# Reading a helical minibinder against a DUF1273 domain protein, one change at a time

The target is a DUF1273 domain-containing protein from an Oscillospiraceae bacterium.

Target sequence: MTVTFFGHRNTPDSIQPSLKKALIQLIEQEGADTFYVGNEGNFDCMAYKTLKELKTIYPFIEFKVMLAYLTKRKSDFYTPETEDTVFPDGLLKTPLKFAISKRNNIMLKLADTVVMYACAAGSTLNLKALAEDRGKRVINLYKTGN

Starting binder, the first reference: QYDDELIIYLYEYALYLEDRLESENFDKKKLEKIEKKFEKLKEQVKSVPMDEKDREFIEEQLEKVEERIEKRKAQ

This is the structural model for those sequences.
Amino acid sequence: MTVTFFGHRNTPDSIQPSLKKALIQLIEQEGADTFYVGNEGNFDCMAYKTLKELKTIYPFIEFKVMLAYLTKRKSDFYTPETEDTVFPDGLLKTPLKFAISKRNNIMLKLADTVVMYACAAGSTLNLKALAEDRGKRVINLYKTGN
Amino acid sequence: QYDDELIIYLYEYALYLEDRLESENFDKKKLEKIEKKFEKLKEQVKSVPMDEKDREFIEEQLEKVEERIEKRKAQ
């Protein structure tokens, strides 16, 4: 079972316990064993760090940071370890303008479950709607009414 | 000078239509609705200014959507 992640660039650190709890449930109760995450924001950074921690507990899981670019960009929020990264073959001929969109589409296609932090407005909320339209299970860690 | 947000949106919408057509649980009744949305998307791509490289890339994606539509019509 494959899990992918999409979250707001400025996701608050306070959601990390909820993220970890959701991942543990997915691993133990739903057979999640494969994870792809981006490198564009704090949600991605939290997911990456949490997955590295969880791999020490569940050594059978596999995770990768799916890169949109072969070279480091100013837009990169954090730098994952090289062995934790993958660059999809389908991006080699993609104009840079469309690289993030295509990488996100690849991640959505791979996913059985999407773990998100999608607040009231913005591009992450659009990705939530797209994931639901494609019939993916969506776990949104953003709670309205707070 | 181009509206990059709109250009990127058009590409993302073409990806979305392709994915809908690839679904295992595709409902043939939805095909007519998808075709109408695809025709509208093609009109928007023609009308929105963009450089030639971007246009060729988006049009390549539109060809993939059209091929998927024809496959579903033949089923």

Every structure here, and every verdict on whether a change helps or hurts binding, is a computer prediction that no experiment has checked.

## 1. D to Y at position 4, E to Q at position 12

This candidate changes two residues on the binder's helix 1: D to Y at position 4 and E to Q at position 12. It is expected to be a weaker binder than the starting design, which stays the reference.

In the reference, D4 forms a salt bridge with the target's K97, and E12 hydrogen-bonds to the target's S101. After the changes, Y4 has only a marginal contact with K97, and Q12 leaves S101 to sit against the target's L127 and L130. The neighbouring Y9 and Y13 pick up contacts with N126 and L130, but these don't make up the difference. A likely reason is the lost charge pairing with K97, though the two changes come together and their shares can't be separated.

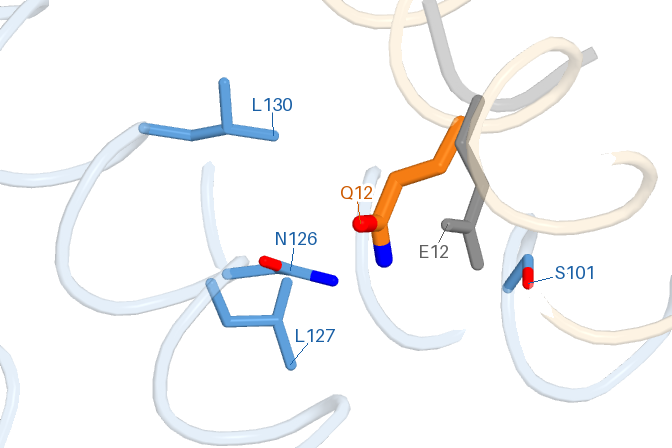
Close-up of E to Q at position 12, with the old side chain gray, the new one orange, and the target's S101, N126, L127 and L130 blue. These views use one predicted model apiece and draw its polar contacts as dashes; the text counts only contacts that most of the models share.

## 2. L to H at position 15, F to L at position 57

Here L becomes H at position 15 on helix 1, and F becomes L at position 57 on helix 3. The modelled interaction gets much weaker, so the starting design remains the reference.

L15 normally rests against the target's N105, while F57 covers T94, P95 and F98. In the candidate, H15 touches K102 instead, and L57 keeps P95 and F98 but loses T94. The whole binder also shifts on the target: Y11 gives up S101 and K102, and E12 trades its hydrogen bond to S101 for a backbone one to N105. The loss probably reflects poorer greasy and aromatic contact, but this pair alone doesn't show which position matters more.

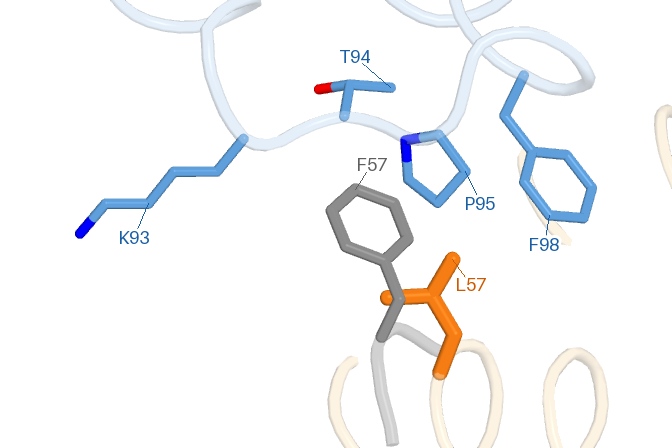
Close-up of F to L at position 57, with the target's K93, T94, P95 and F98.

## 3. I to K at position 7, I to V at position 8

Two neighbours on helix 1 change together: I to K at position 7 and I to V at position 8. The candidate underperforms the reference in silico, and the starting design is kept.

I7 lies against the target's F98, and I8 touches both K97 and F98. K7 still reaches F98, but its positive charge now sits close to the positive charge of K97. V8 keeps F98 and loses K97. The plainest inference is that a lysine next to a target lysine brings repulsion where a neutral, greasy side chain brought none. Whether V8 adds to the loss can't be told from this candidate.

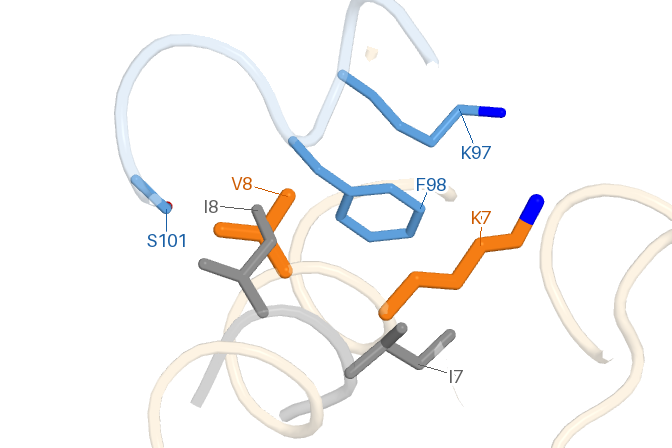
Close-up of I to K at position 7 and I to V at position 8, with the target's K97, F98 and S101.

## 4. I to V at position 8

This candidate makes a single change on helix 1, I to V at position 8. By the score it is level with the reference, which therefore stays as it is.

V8 touches the same two target residues as I8 did, K97 and F98. Valine is slightly smaller than isoleucine but just as greasy, which probably explains why so little changes. The result also clarifies the previous candidate: since V8 alone costs nothing noticeable, the predicted loss there most likely comes from K7.

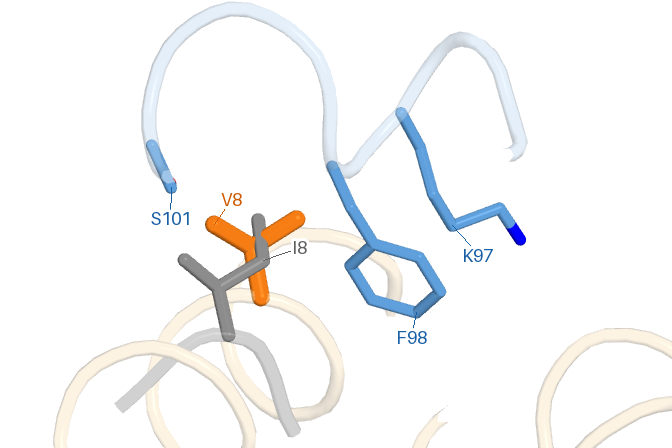
Close-up of I to V at position 8, with the target's K97, F98 and S101.

## 5. L to H at position 15

Now L to H at position 15, on helix 1, is tried alone. The modelled interface deteriorates badly, and the starting design is still the reference.

H15 stays beside the target's N105 and even gains a hydrogen bond to it. Elsewhere, Y11 loses its contact with K102, and D19 loses its salt bridge with K109. An added hydrogen bond clearly doesn't rescue the prediction; perhaps a polar ring is a poor stand-in for leucine's greasy side chain here. The change is enough by itself to bring a large predicted loss, so the earlier pairing with L57 says little about position 57.

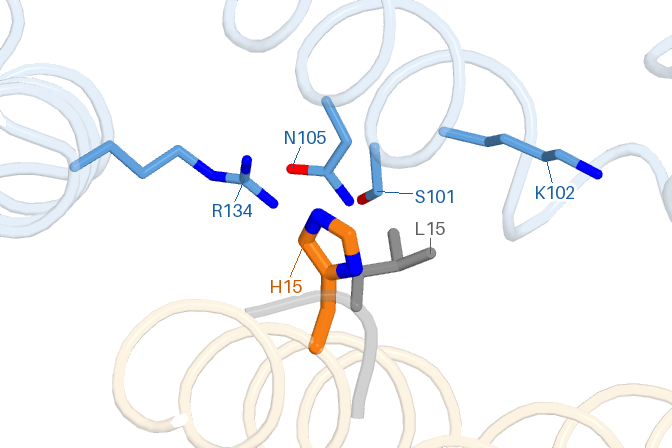
Close-up of L to H at position 15, with the target's S101, K102, N105 and R134.

## 6. D to A at position 19

The change is D to A at position 19, towards the end of helix 1. This candidate is expected to be a stronger binder than the starting design, and it becomes the new reference.

D19 forms salt bridges with two positive target residues, K109 and R134. A19 can form neither, and keeps only a contact with R134. On paper that looks like a loss, and the contacts don't explain why the prediction improves. The useful lesson is a cautious one: a salt bridge seen in a model isn't necessarily worth keeping. From here on, A19 is part of the reference.

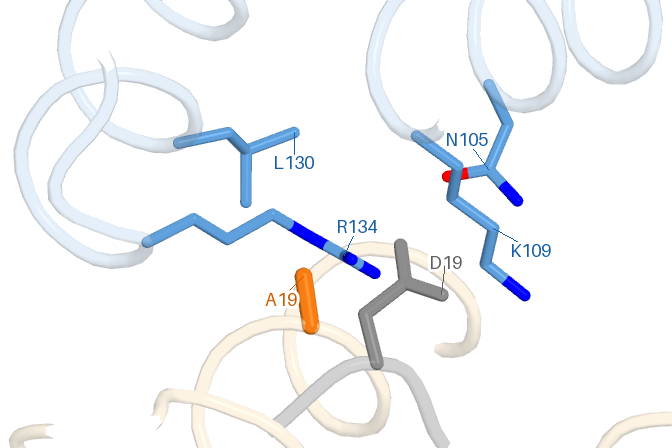
Close-up of D to A at position 19, with the target's N105, K109, L130 and R134.

## 7. I to L at position 8, R to Y at position 20

On helix 1, I becomes L at position 8 and R becomes Y at position 20. The candidate is inferior by the score, so the reference with A19 is kept.

I8 touches the target's K97 and F98, while L8 touches only F98. Nearby, D4 loses its contact with K97 as well. At position 20, both the old arginine and the new tyrosine make only a slight contact with the target's D133. The visible damage is therefore around K97, and leucine's different shape may fit less well there than isoleucine's. The two changes are not separated, so that remains a suggestion.

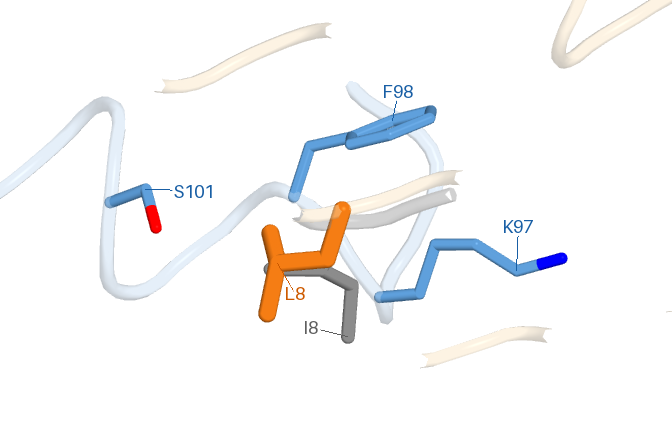
Close-up of I to L at position 8, with the target's K97, F98 and S101.

## 8. F to V at position 57

This candidate changes F to V at position 57, on helix 3. The modelled interaction becomes far weaker, and the reference does not move.

F57 spreads over four target residues: T94, P95, F98 and K102. V57 holds on to P95 and F98 only. Valine is much smaller and has no aromatic ring, so it probably leaves part of this greasy patch uncovered. Because nothing else is changed, the large predicted loss belongs to this position, which the earlier L15 and F57 pairing could not establish.

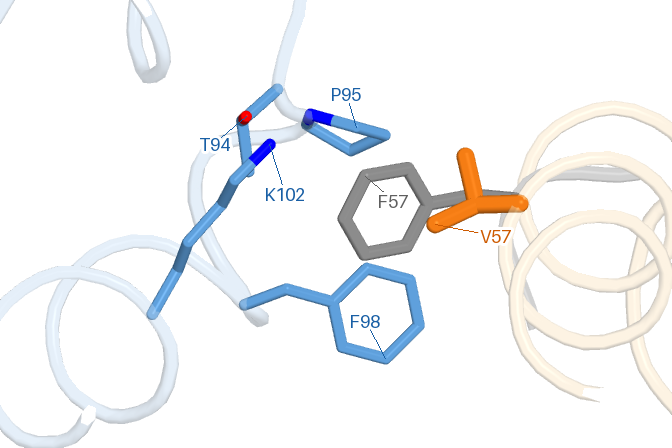
Close-up of F to V at position 57, with the target's T94, P95, F98 and K102.

## 9. I to S at position 8

Position 8 on helix 1 changes again, this time from I to S. The candidate is expected to be a much weaker binder than the reference, which stays in place.

I8 makes greasy contact with the target's K97 and F98. S8 replaces this with a side-chain hydrogen bond to the backbone of K97, and its contact with F98 is gone. Serine is small and polar, so the likely cost is the lost greasy surface against F98. This agrees with the valine result at the same position, where the side chain stays greasy and the prediction holds steady.

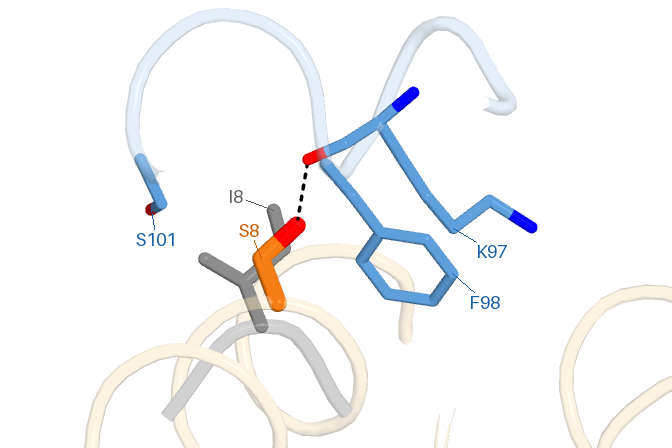
Close-up of I to S at position 8, with the target's K97, F98 and S101.

## 10. D to I at position 54

On helix 3, D becomes I at position 54. This candidate falls far behind the reference in silico, and the reference is unchanged.

D54 touches the target's K97 and F98 and forms a salt bridge with K97. I54 keeps both neighbours and adds P95, so it touches more target residues than before. What it lacks is the negative charge, and a greasy side chain can't pair with a lysine. The loss of that pairing is the likely reason for the drop, and more contact does not compensate.

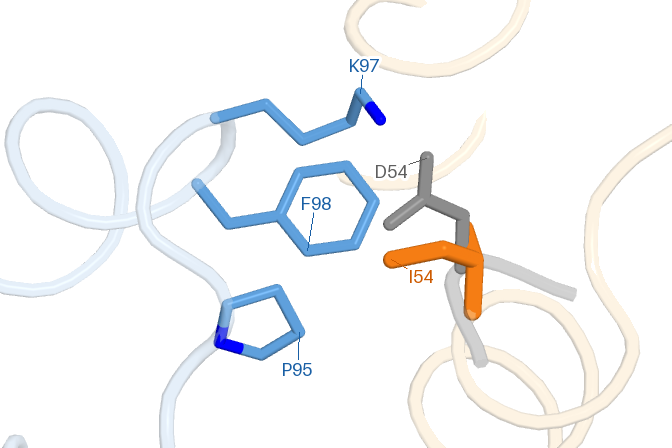
Close-up of D to I at position 54, with the target's P95, K97 and F98.

## 11. S to L at position 23

The change is S to L at position 23, in the loop that follows helix 1. The modelled interface gets worse, and the reference is retained.

The side chain of S23 hydrogen-bonds to the backbone of the target's D133. L23 can't do this, and instead lies against D133 and R134. Both of those target residues are charged, so a greasy leucine probably gains little from them while giving up a polar contact.

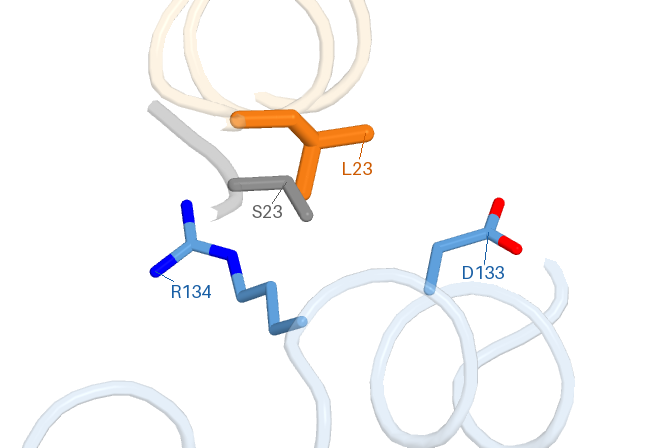
Close-up of S to L at position 23, with the target's D133 and R134.

## 12. I to L at position 8, D to N at position 54

Two changes are combined: I to L at position 8 on helix 1, and D to N at position 54 on helix 3. The candidate is expected to be a weaker binder, leaving the reference with A19 as its only change.

L8 has only weak contact with the target's K97, F98 and S101. N54 still sits against F98 but no longer reaches K97, and the salt bridge is gone. D4 also loses K97, although I7 gains it. Asparagine is close to aspartate in size but has no charge, so the missing pairing with K97 is a reasonable explanation. L8 may contribute too, as this is the second pair containing it to do worse.

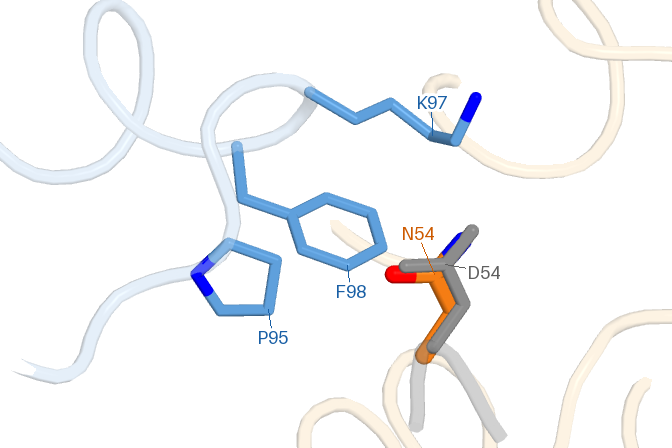
Close-up of D to N at position 54, with the target's P95, K97 and F98.

## 13. Y to R at position 16, K to I at position 64

Here Y becomes R at position 16 on helix 1, and K becomes I at position 64 on helix 3. The candidate is superior to the reference by the score, and it takes over as the new reference.

Y16 lies against the target's L130. R16 keeps that contact and adds a salt bridge with the negatively charged D133. A19 also gains contact with D133, while S23 loses its hydrogen bond there. Position 64 has no steady contact with the target before or after. The new charge pairing at position 16 is a plausible source of the gain, but I64 could also matter in some way the contacts don't show. Both changes are carried forward with A19.

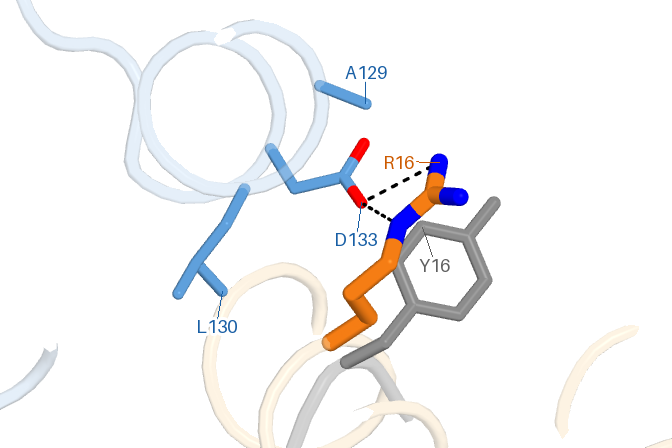
Close-up of Y to R at position 16, with the target's A129, L130 and D133.

## 14. D to W at position 4, R to E at position 16

Both changes are on helix 1: D to W at position 4 and R to E at position 16. This candidate is predicted to bind less well than the reference, which keeps D4 and R16.

D4 touches the target's K97 and pairs with its charge; W4 only touches it. R16 contacts L130 and pairs with D133, whereas E16 keeps L130 alone, and A19 loses its contact with D133. Each change removes a salt bridge, and E16 puts a negative charge where the target is also negative. That fits a weaker prediction, but the two effects can't be told apart.

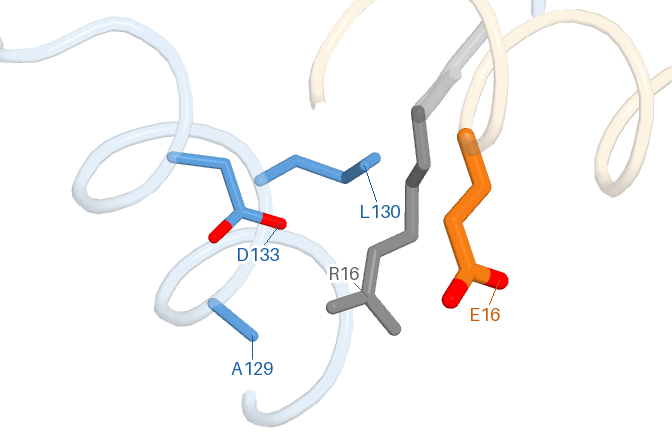
Close-up of R to E at position 16, with the target's A129, L130 and D133.

## 15. R to K at position 20, I to L at position 34

The changes are R to K at position 20 on helix 1, and I to L at position 34 on helix 2. The prediction hardly moves, so the reference stands.

In the current reference, R20 contacts the target's D133 and forms a salt bridge with it. K20 does the same, which fits the shared positive charge. Position 34 has no steady contact with the target in either version. S23 regains its hydrogen bond to the backbone of D133, while E24 brings a negative charge near that same residue. None of this shifts the overall prediction noticeably.

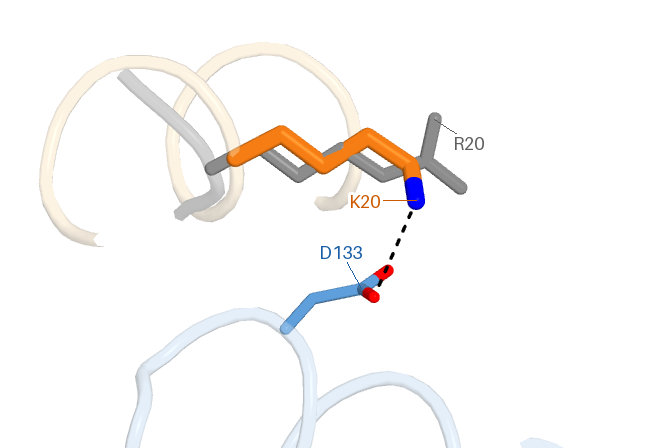
Close-up of R to K at position 20, with the target's D133.

## 16. K to E at position 53, E to R at position 66

On helix 3, K becomes E at position 53 and E becomes R at position 66. The candidate is on a par with the reference by the score, and nothing is carried forward.

K53 grazes the target's P95, and E53 rests on it more firmly. Position 66 has no steady target contact with either residue. Proline has no charge to pair with, so reversing the charge at position 53 probably matters little.

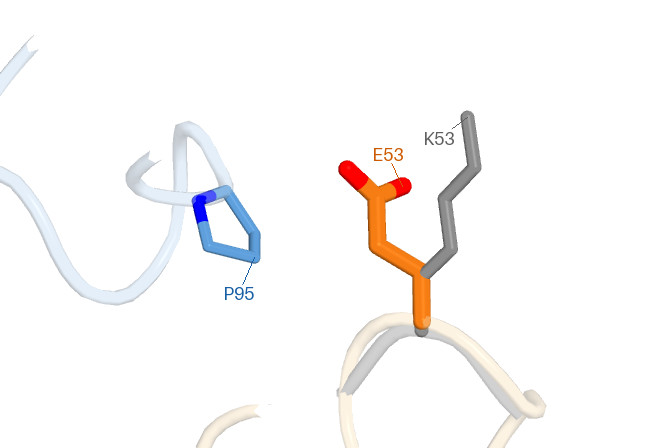
Close-up of K to E at position 53, with the target's P95.

## 17. K to E at position 53, E to N at position 56

K to E at position 53 returns, now with E to N at position 56, also on helix 3. The modelled interaction is about as strong as before, and the reference is kept.

E53 again makes a fuller contact with the target's P95 than K53 does. Position 56 has no steady contact with the target, whether it is glutamate or asparagine. As before, a little more contact with P95 at this spot doesn't turn into a better prediction.

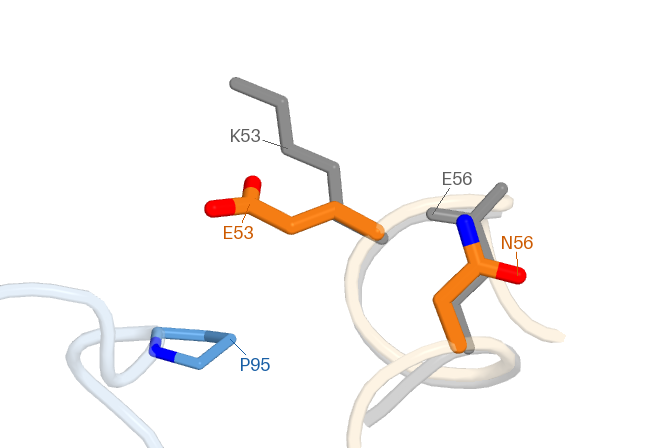
Close-up of K to E at position 53 and E to N at position 56, with the target's P95.

## 18. K to M at position 53

This time position 53 changes alone, from K to M. The candidate performs about as well as the reference in silico, which remains in place.

M53 settles against the target's P95, where K53 has only a slight contact. Methionine is greasy and uncharged, so it might be expected to suit a proline better, yet the prediction stays flat. Positive, negative and greasy side chains have now all been modelled here with much the same result, which suggests that position 53 sits at the margin of the interface.

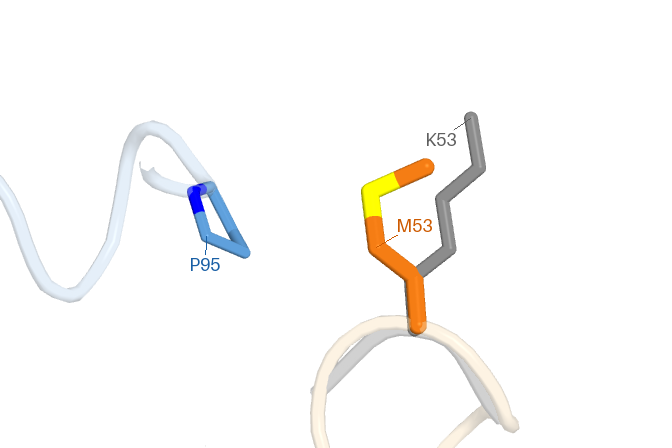
Close-up of K to M at position 53, with the target's P95.

## 19. I to F at position 7, D to Q at position 54

The changes are I to F at position 7 on helix 1 and D to Q at position 54 on helix 3. The modelled interface deteriorates sharply, and the reference is unchanged.

F7 touches both K97 and F98 of the target, where I7 touches only F98. Q54 keeps F98 but loses K97 along with the salt bridge, and I58 loses its contact with F98. Glutamine is polar but uncharged, so the missing pairing with K97 is again a likely part of the cause. The bulkier F7 may also disturb the packing, and this pair can't say how much each contributes.

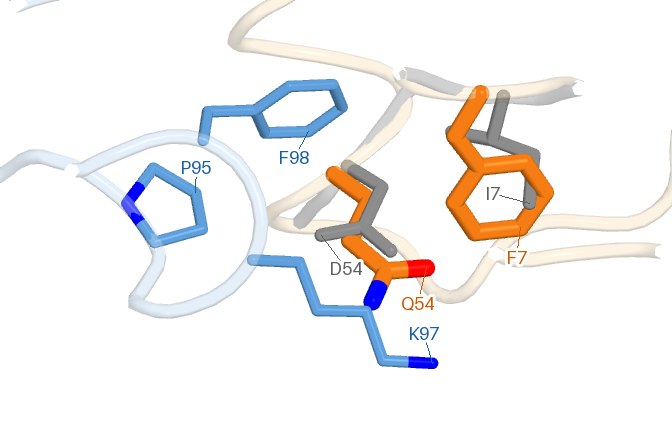
Close-up of I to F at position 7 and D to Q at position 54, with the target's P95, K97 and F98.

## The best design overall

The best design is the candidate from trial 13. It differs from the start by D to A at position 19, Y to R at position 16 and K to I at position 64, and it is expected to be a much stronger binder than the starting design.

Final sequence: QYDDELIIYLYEYALRLEARLESENFDKKKLEKIEKKFEKLKEQVKSVPMDEKDREFIEEQLEIVEERIEKRKAQ

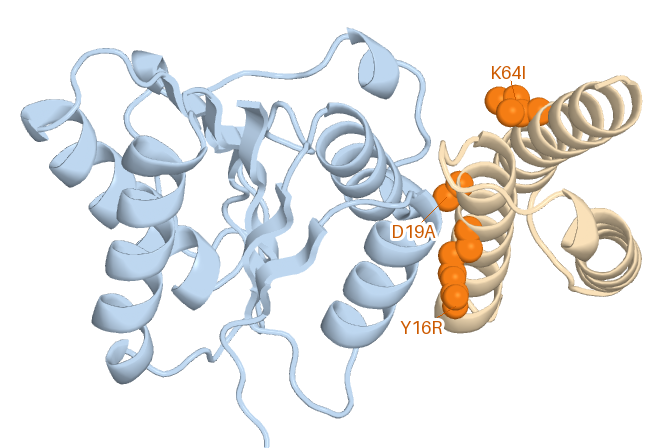
The whole final complex, with the target pale blue, the binder pale orange, and the side chains that differ from the start shown as orange spheres.

## What this target wants from a binder

The predictions favor a greasy core around the target's F98, ringed by charges that match their partners. Helix 1 supplies I7 and I8, and helix 3 supplies F57 and I58. Position 57 favors a large aromatic side chain, as valine there costs a great deal. Position 8 accepts isoleucine or valine but not serine, and leucine is doubtful because it was only tried alongside other changes. Position 7 should stay greasy and uncharged, since lysine there appears harmful beside K97. Position 15 favors leucine over histidine, even though histidine gains a hydrogen bond.

The target's K97 calls for negative partners. D54 is the clearest case: isoleucine alone loses heavily, and the pairs containing asparagine or glutamine also do worse. D4 appears to play a similar part, though it was never changed alone. At the other end of helix 1, the target's D133 suits positive side chains. R16 fits this well, with the caveat that it arrived together with I64, and position 20 seems to accept either arginine or lysine. In the loop, S23 is preferred to leucine.

Not every salt bridge earns its place, as the gain from A19 shows. In the final model, E18 pairs with K109 and E22 with R134, so those positive target residues still have partners. Position 53 tolerates very different side chains and offers little to gain. The main things to avoid are positive charge near K97, loss of the negative charge at position 54, and small or polar replacements in the greasy core.